User: The target is an RNA-binding S4 domain-containing protein.
Target sequence: MPHREHDAPTQARVDSWTWSVRLFKTRSAAAEACRGGHVRVNGATAKPAQPVRPGDEVRIRVGGTERIVIVERIVTKRVGAPIAAQCLIDRSPPPPPKELLAAMPRRDRGSGRPTKRERRETDRLLGRRDS
Starting binder: QEEEERIRKKIAYIFHMLRSYLYDYRREGVLSPSSEKYLYFFLRELERIERKNPNNPEVRSEARRVSREMRRELRRYMRRRRRQQQ

In silico complex, binder last:
Amino acid sequence: MPHREHDAPTQARVDSWTWSVRLFKTRSAAAEACRGGHVRVNGATAKPAQPVRPGDEVRIRVGGTERIVIVERIVTKRVGAPIAAQCLIDRSPPPPPKELLAAMPRRDRGSGRPTKRERRETDRLLGRRDS
Amino acid sequence: QEEEERIRKKIAYIFHMLRSYLYDYRREGVLSPSSEKYLYFFLRELERIERKNPNNPEVRSEARRVSREMRRELRRYMRRRRRQQQ
Repeated sequence: MPHREHDAPTQARVDSWTWSVRLFKTRSAAAEACRGGHVRVNGATAKPAQPVRPGDEVRIRVGGTERIVIVERIVTKRVGAPIAAQCLIDRSPPPPPKELLAAMPRRDRGSGRPTKRERRETDRLLGRRDS
Repeated sequence: QEEEERIRKKIAYIFHMLRSYLYDYRREGVLSPSSEKYLYFFLRELERIERKNPNNPEVRSEARRVSREMRRELRRYMRRRRRQQQ
């Protein structure tokens, strides 16, 4: 292995790390996102205290947007943007066009499920017919 | 030219999000109602792009290709969902 892990912290809580590298504005916002099921580590929904290590994939999905990063270096306090960029590899999609973002469903309370009409429309799109 | 590039970026973003939602389905076996709403929104957006660009065969072809791939996966999810509701 080309990297040495001798003196740096080897892991951190995902809520701490994502805040430290500026993926969230506050530590509490990071913890809330984890509790809300918006943060995954290596494909699994992460609790706030879930450890992350170099090489882990962290996905943050809020509404119809997503950030995807690979942990490169563990830091335990909030760093400036140039250092934060060195702590991760950014695999996120480019941001959505403004028109698409404006048209997205609102991120409000549990009224986000598809209606009967929306489901029927999707069935038509897929070429499904009542048998 | 610039309008076409903007539309292609929209299709690419939609494709990414659709794959991401269906990836969650594959791993967890369910989607939250909120995730389903965004999934349906993105599929409808592909349909709109196809209809709104009748004179641009490259845009239509890309939107149609992405729709076909995602429709296949959604059909499997919807069949499972219907069985669970019985």

Advisor: All structures here are computed, and every change in binding reflects how a model judges that variant's interface, not a measurement.

User: What do S35D and E45Y do in the binder's second helix?

Advisor: They give a predicted gain and enter the working design. Ser35 has no steady partner, whereas Asp35 forms a salt bridge with the target's Arg61. Tyr45 keeps Glu45's contact with the target's Leu100 and adds Ala103, plausibly suiting that greasy patch better. Either change could be responsible.

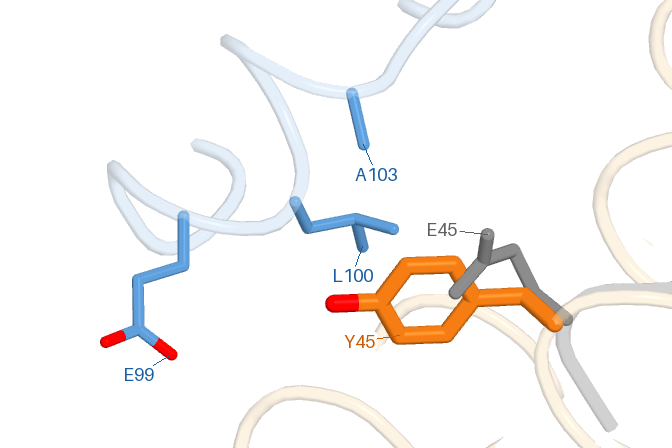
E45Y near Glu99, Leu100 and Ala103, with the old side chain gray, the new one orange and target residues blue. The close-ups each come from a single predicted structure, whose polar contacts are dashed; the discussion ignores those that don't recur across predictions.

User: How about M17F, E28A and F42M?

Advisor: Predicted affinity decreases sharply. In the first helix, Phe17 loses the target's Glu66 and Ala28 gives up a salt bridge to its Arg40. In the second, Met42 retains the target's Met104 but lets go of Gly64 and Leu100.

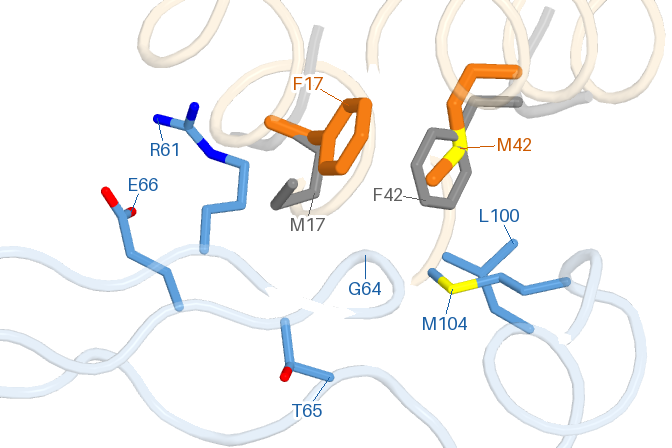
F42M and M17F with the target's Gly64, Glu66, Leu100 and Met104.

User: And K37R with M78A?

Advisor: Predicted binding holds level, so the working design stays. Arg37 keeps only the target's Pro105, shedding Lys37's loop contacts and Glu118 salt bridge. Ala78, in the third helix, merely grazes the target's Leu126 and Gly127. The lost contacts seem dispensable.

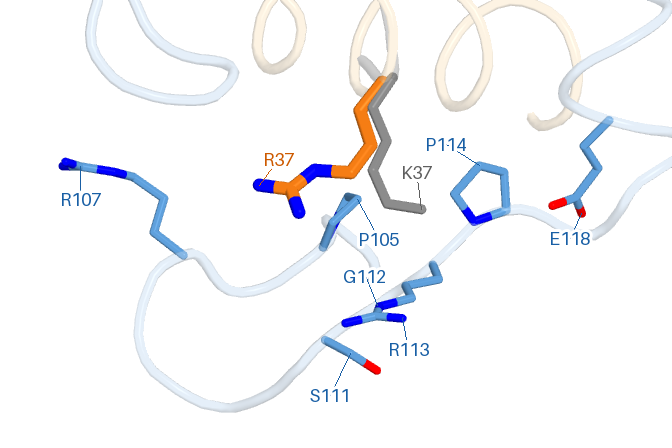
K37R beside the target's Pro105, Arg113 and Glu118.

User: What follows from Y13T and L31W?

Advisor: A large predicted loss, with no reliable placement of the binder. Tyr13, in the first helix, lies against the target's Leu100 and proline-rich loop and hydrogen-bonds to its Gly64 backbone. Threonine is probably too short for both jobs, though bulky tryptophan in the binder's loop may also interfere.

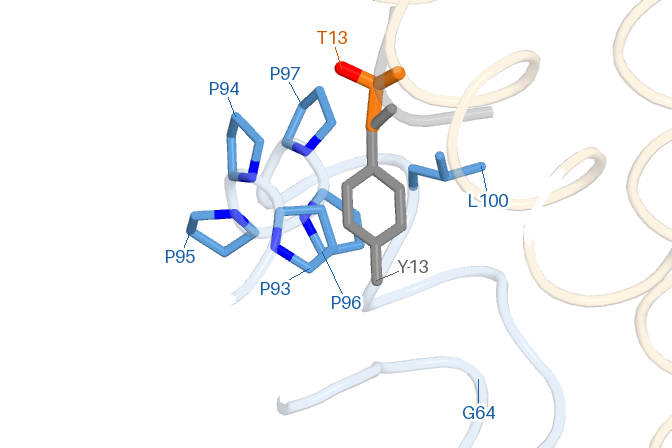
Y13T by the target's Gly64, Pro93 to Pro97 and Leu100.

User: Next are Y13V, S20W and Y40A.

Advisor: This is expected to be a far weaker binder, and its position is uncertain. Besides Tyr13's ring, it removes Ser20's side-chain hydrogen bonds to the target's Arg61 and Glu66, and the Tyr40 ring that rests on a target helix around Glu121.

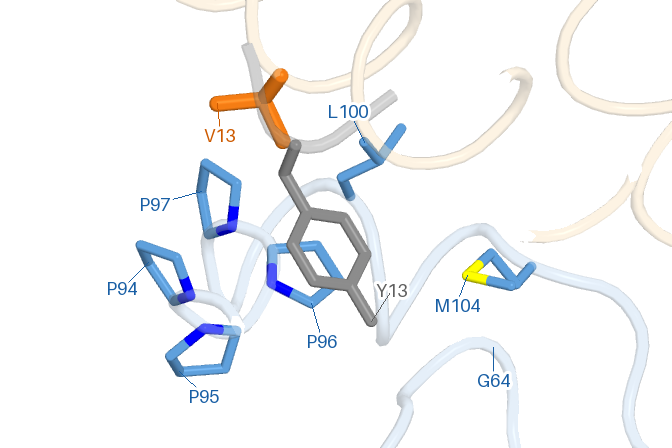
Y13V near the target's Gly64, Pro95, Pro96 and Leu100.

User: What about Y13I, F41V and F42Q?

Advisor: They are expected to hurt badly, leaving no trustworthy complex. All three original rings touch the target's Leu100, and both phenylalanines also meet its Met104. Smaller or polar replacements presumably cover that hydrophobic surface poorly.

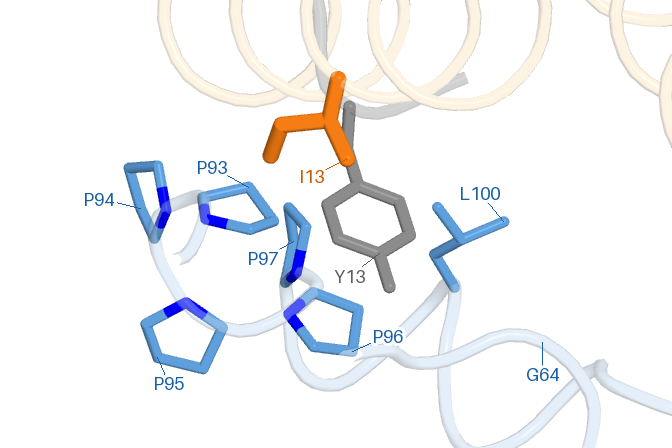
Y13I, laid onto the earlier design's pose, with the target's Gly64, Pro93 to Pro97 and Leu100.

User: How do S34R, F42Y and R48E fare in the second helix?

Advisor: Predicted affinity is about the same, and none is kept. Tyr42 preserves contact with the target's Leu100 and Met104 and hydrogen-bonds to its Gly64 backbone, while Tyr13 loses that bond. Arg34 sits near the target's like-charged Arg107, and position 48 has no steady partner either way.

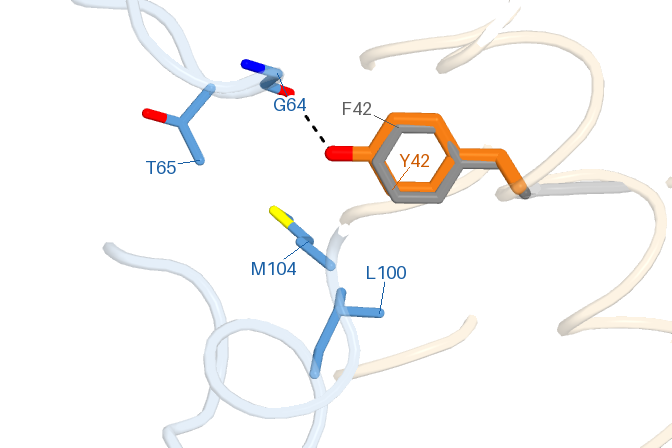
F42Y among the target's Gly64, Thr65, Leu100 and Met104.

User: And L31E with L74A?

Advisor: The pair brings a predicted loss. Leu74, in the third helix, rests against the target's Leu126, which Leu31 brushes. Neither replacement holds on, suggesting that hydrophobic cover there is useful.

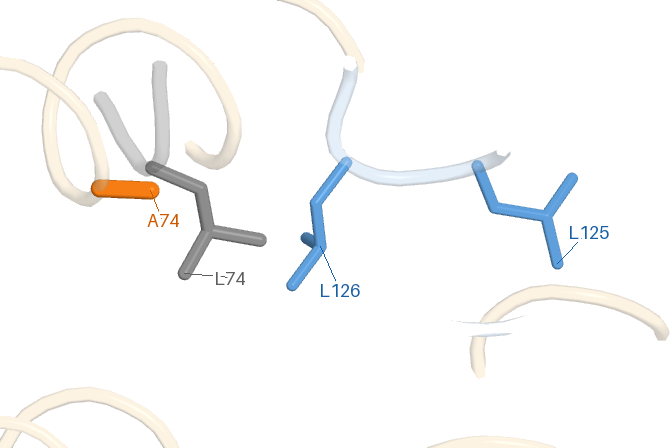
L74A opposite the target's Leu125 and Leu126.

User: What happens with R27K and F41L?

Advisor: Predicted affinity falls steeply. Lys27, in the first helix, retains Arg27's hydrogen bond to the target's Gly43 backbone, though not its packing. Leu41 keeps the target's Pro105 but loses Leu100, Ala103 and Met104, making the missing ring the likelier cause.

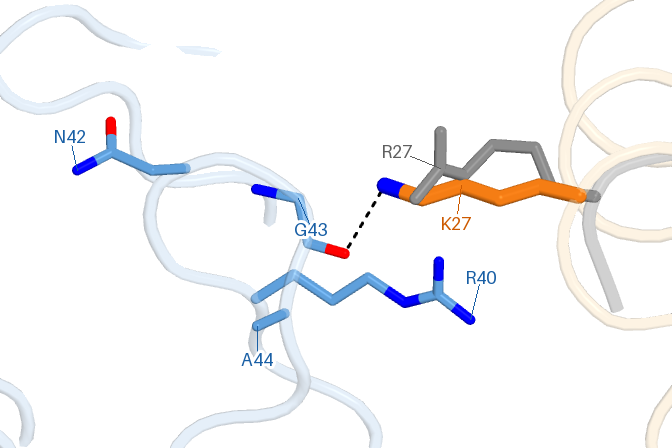
R27K beside the target's Arg40, Asn42, Gly43 and Ala44.

User: What about R27Q and Y38F?

Advisor: No real change is predicted, and the working design stands. Gln27 loses the target's Gly43 altogether, which strengthens the case against Leu41 in the previous trial. Phe38, in the second helix, still lies against the target's Gly63, Gly64, Met104 and Pro105, so Tyr38's hydrogen bond to the Pro105 backbone looks optional.

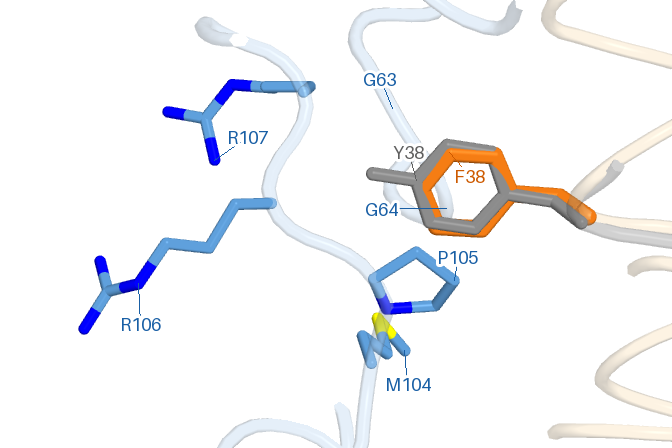
Y38F with the target's Gly63, Gly64, Met104 and Pro105.

User: Next come Y13I, M17H and Y40R.

Advisor: A large loss is predicted, and the model cannot settle on a complex. Tyr13's ring is gone again, but Met17's contacts with the target's Gly64 and Glu66 and Tyr40's with its helix are also at stake, so the cause is unresolved.

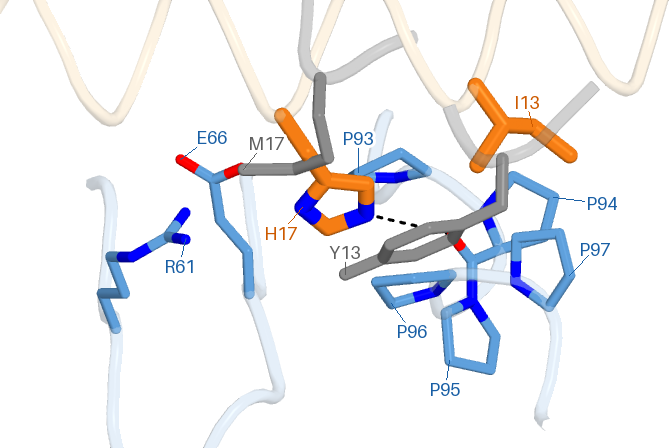
Y13I and M17H near the target's Arg61, Glu66 and Pro93 to Pro97.

User: How about Y40F and F42V?

Advisor: They are expected to hurt greatly, with the binding geometry left uncertain. Position 40 loses only a hydroxyl, whereas valine removes the ring that spans the target's Gly64, Leu100 and Met104. That makes Val42 the stronger suspect.

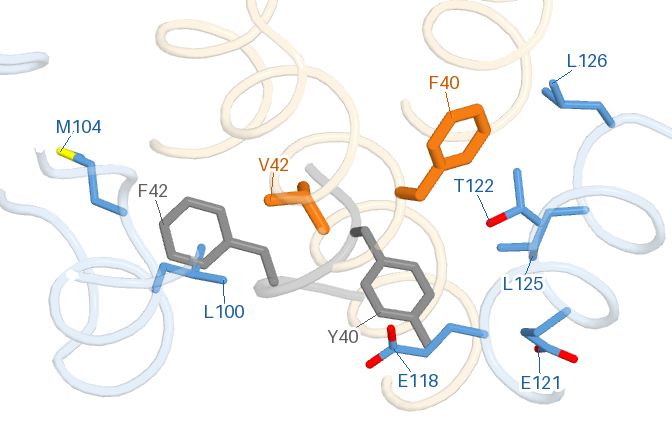
Y40F and F42V with the target's Leu100, Met104, Glu118, Glu121 and Thr122.

User: What do Y23R, P33Q and S34E do?

Advisor: Predicted affinity increases, and all three join the working design. Ser34 only skims the target's Gly112, but Glu34 forms a salt bridge with its Arg107 and a hydrogen bond to its Gly63 backbone. Arg23 and Gln33 have no steady partners, so the acid probably drives the gain, though it is not tested alone.

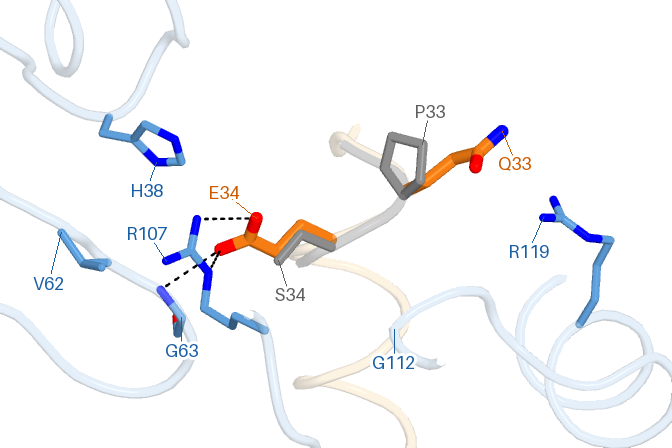
S34E and P33Q near the target's Gly63, Arg107 and Gly112.

User: From there, what about K10R and Y40R?

Advisor: They are expected to make little difference and are not kept. Arg10, in the first helix, trades a salt bridge with the target's Glu99 for contact with Leu100. Arg40 of the binder lies along the target's helix, hydrogen-bonding to Thr122 instead of Glu121. This position apparently needs no ring.

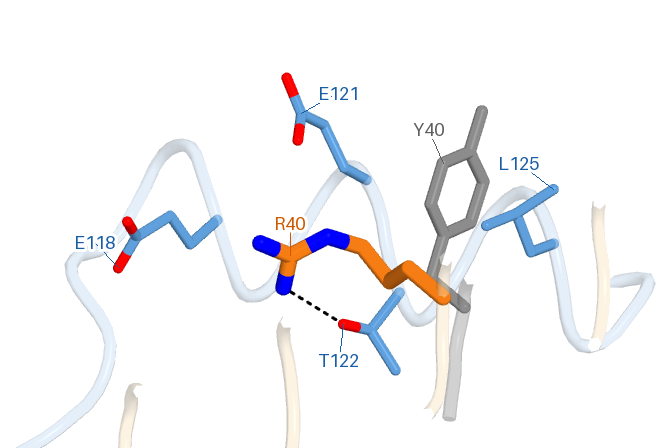
Y40R against the target's Glu118, Glu121, Thr122 and Leu125.

User: And K10S, E36L and Y40L?

Advisor: Predicted binding is essentially unchanged, so these are set aside. Ser10 touches the target's Leu100 instead of Pro97 and Glu99, and Leu40 meets only its Thr122. Position 36 has no steady contact before or after. All three sites seem tolerant.

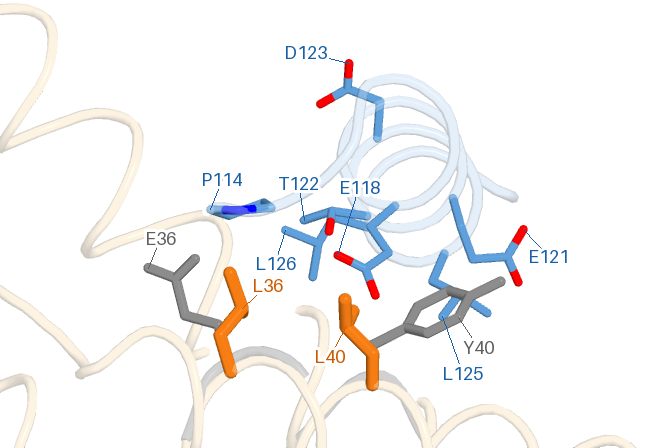
Y40L and E36L by the target's Glu118, Glu121 and Thr122.

User: What comes of Y13L and F42N?

Advisor: The result is expected to be a much weaker binder, with no dependable placement. Both original rings bridge the target's Gly64 and Leu100. Leucine is greasy but lacks tyrosine's flat face and hydroxyl, while asparagine is small and polar, so either could undo that bridge.

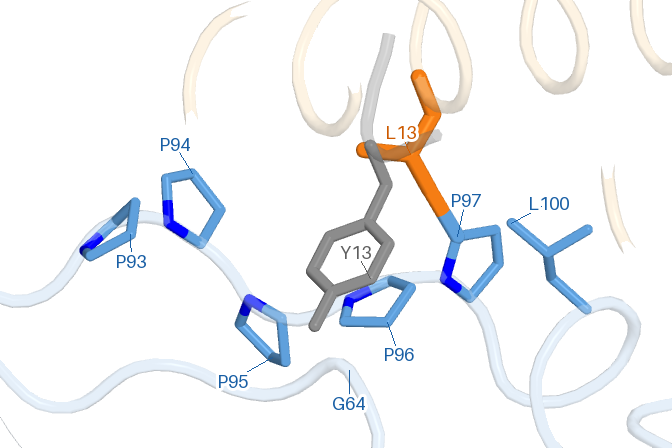
Y13L beside the target's Gly64, Pro93 to Pro97 and Leu100.

User: How do K10S, K37L and Y38F compare?

Advisor: They bring neither a predicted gain nor a loss, and are not adopted. Ser10 again gives up the target's Glu99, and Leu37 swaps a salt bridge with its Glu118 for contact with Pro105 and Pro114. Phe38 preserves the ring's packing, which seems to matter more than either bridge.

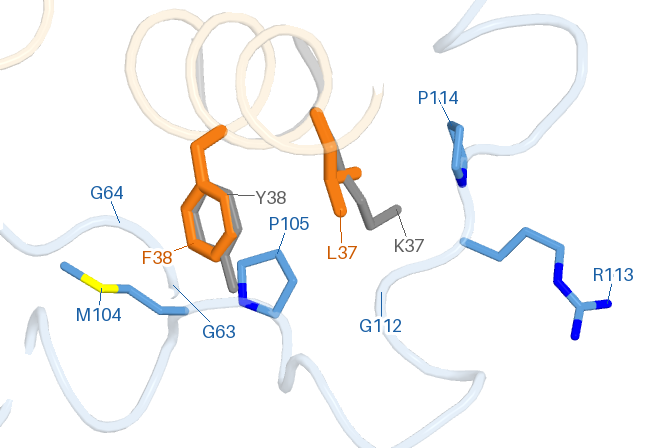
Y38F and K37L with the target's Gly63, Gly64, Met104, Pro105 and Pro114.

User: What about Y38T, F42L and R71I?

Advisor: Predicted affinity decreases greatly. Thr38 hardly reaches the target's Pro105, Leu42 only grazes its Leu100 and Met104, and Glu34 loses its bond to the target's Gly63. Ile71, in the third helix, keeps the target's Leu125 and adds Leu126, so the lost rings probably explain the drop.

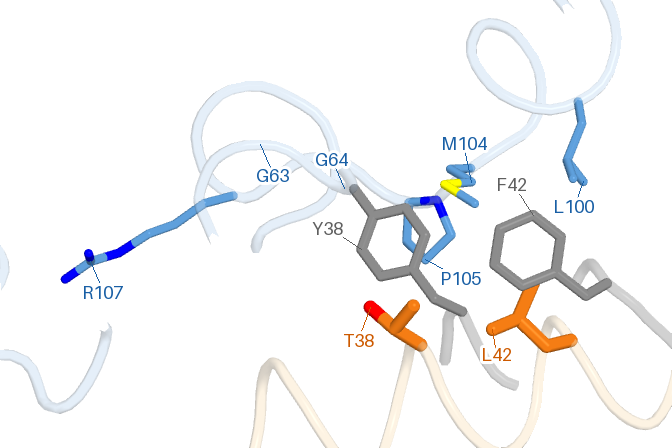
Y38T and F42L near the target's Gly63, Gly64, Leu100, Met104 and Pro105.

User: And E28K, D35H and F41I?

Advisor: The predicted loss is large, and the binder's position is unclear. The changes remove acids paired with the target's Arg40 and Arg61, along with Phe41's ring over its Leu100 to Pro105 patch. Lys28 may also repel that Arg40. The effects cannot be separated.

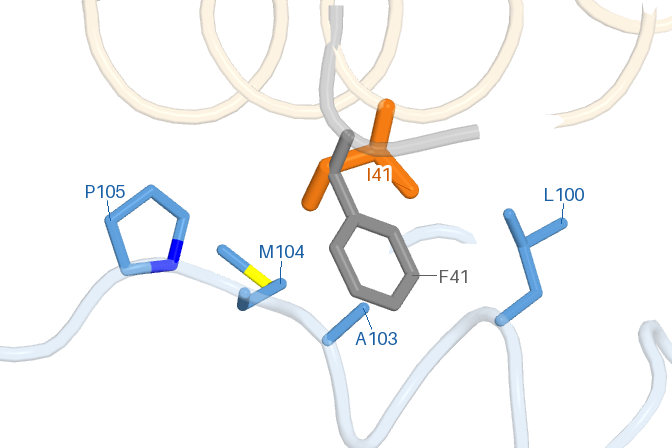
F41I facing the target's Leu100, Ala103, Met104 and Pro105.

User: Which design is best overall?

Advisor: The one carrying Y23R, P33Q, S34E, S35D and E45Y. It is expected to be a far stronger binder than the start, with a confidently modelled interface.
Final sequence: QEEEERIRKKIAYIFHMLRSYLRDYRREGVLSQEDEKYLYFFLRYLERIERKNPNNPEVRSEARRVSREMRRELRRYMRRRRRQQQ

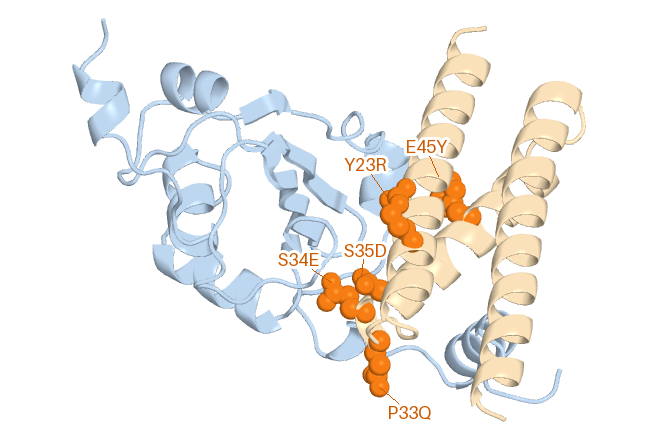
The final complex, with the target pale blue, the binder pale orange and side chains that differ from the start as orange spheres.

User: What does this target want from a binder?

Advisor: The predictions favor aromatic rings at binder positions 13, 38, 41 and 42, covering the target's proline-rich loop, Gly63, Gly64 and the patch from Leu100 to Pro105, with Tyr45 alongside. Position 38 accepts phenylalanine and 42 accepts tyrosine. Every variant lacking one of those four rings shows a large predicted loss, though always with other changes present.

They also favor acids at binder positions 24, 28, 34 and 35, facing the target's Arg40, Arg59, Arg61 and Arg107. Met17 and Ser20 near the target's Glu66, and Leu74 against its Leu126, look worth keeping on thinner evidence. Binder positions 10, 27, 37 and 40 appear flexible. The main things to avoid are stripping acids from the arginine-rich surface and replacing the central rings with smaller side chains, even hydrophobic ones.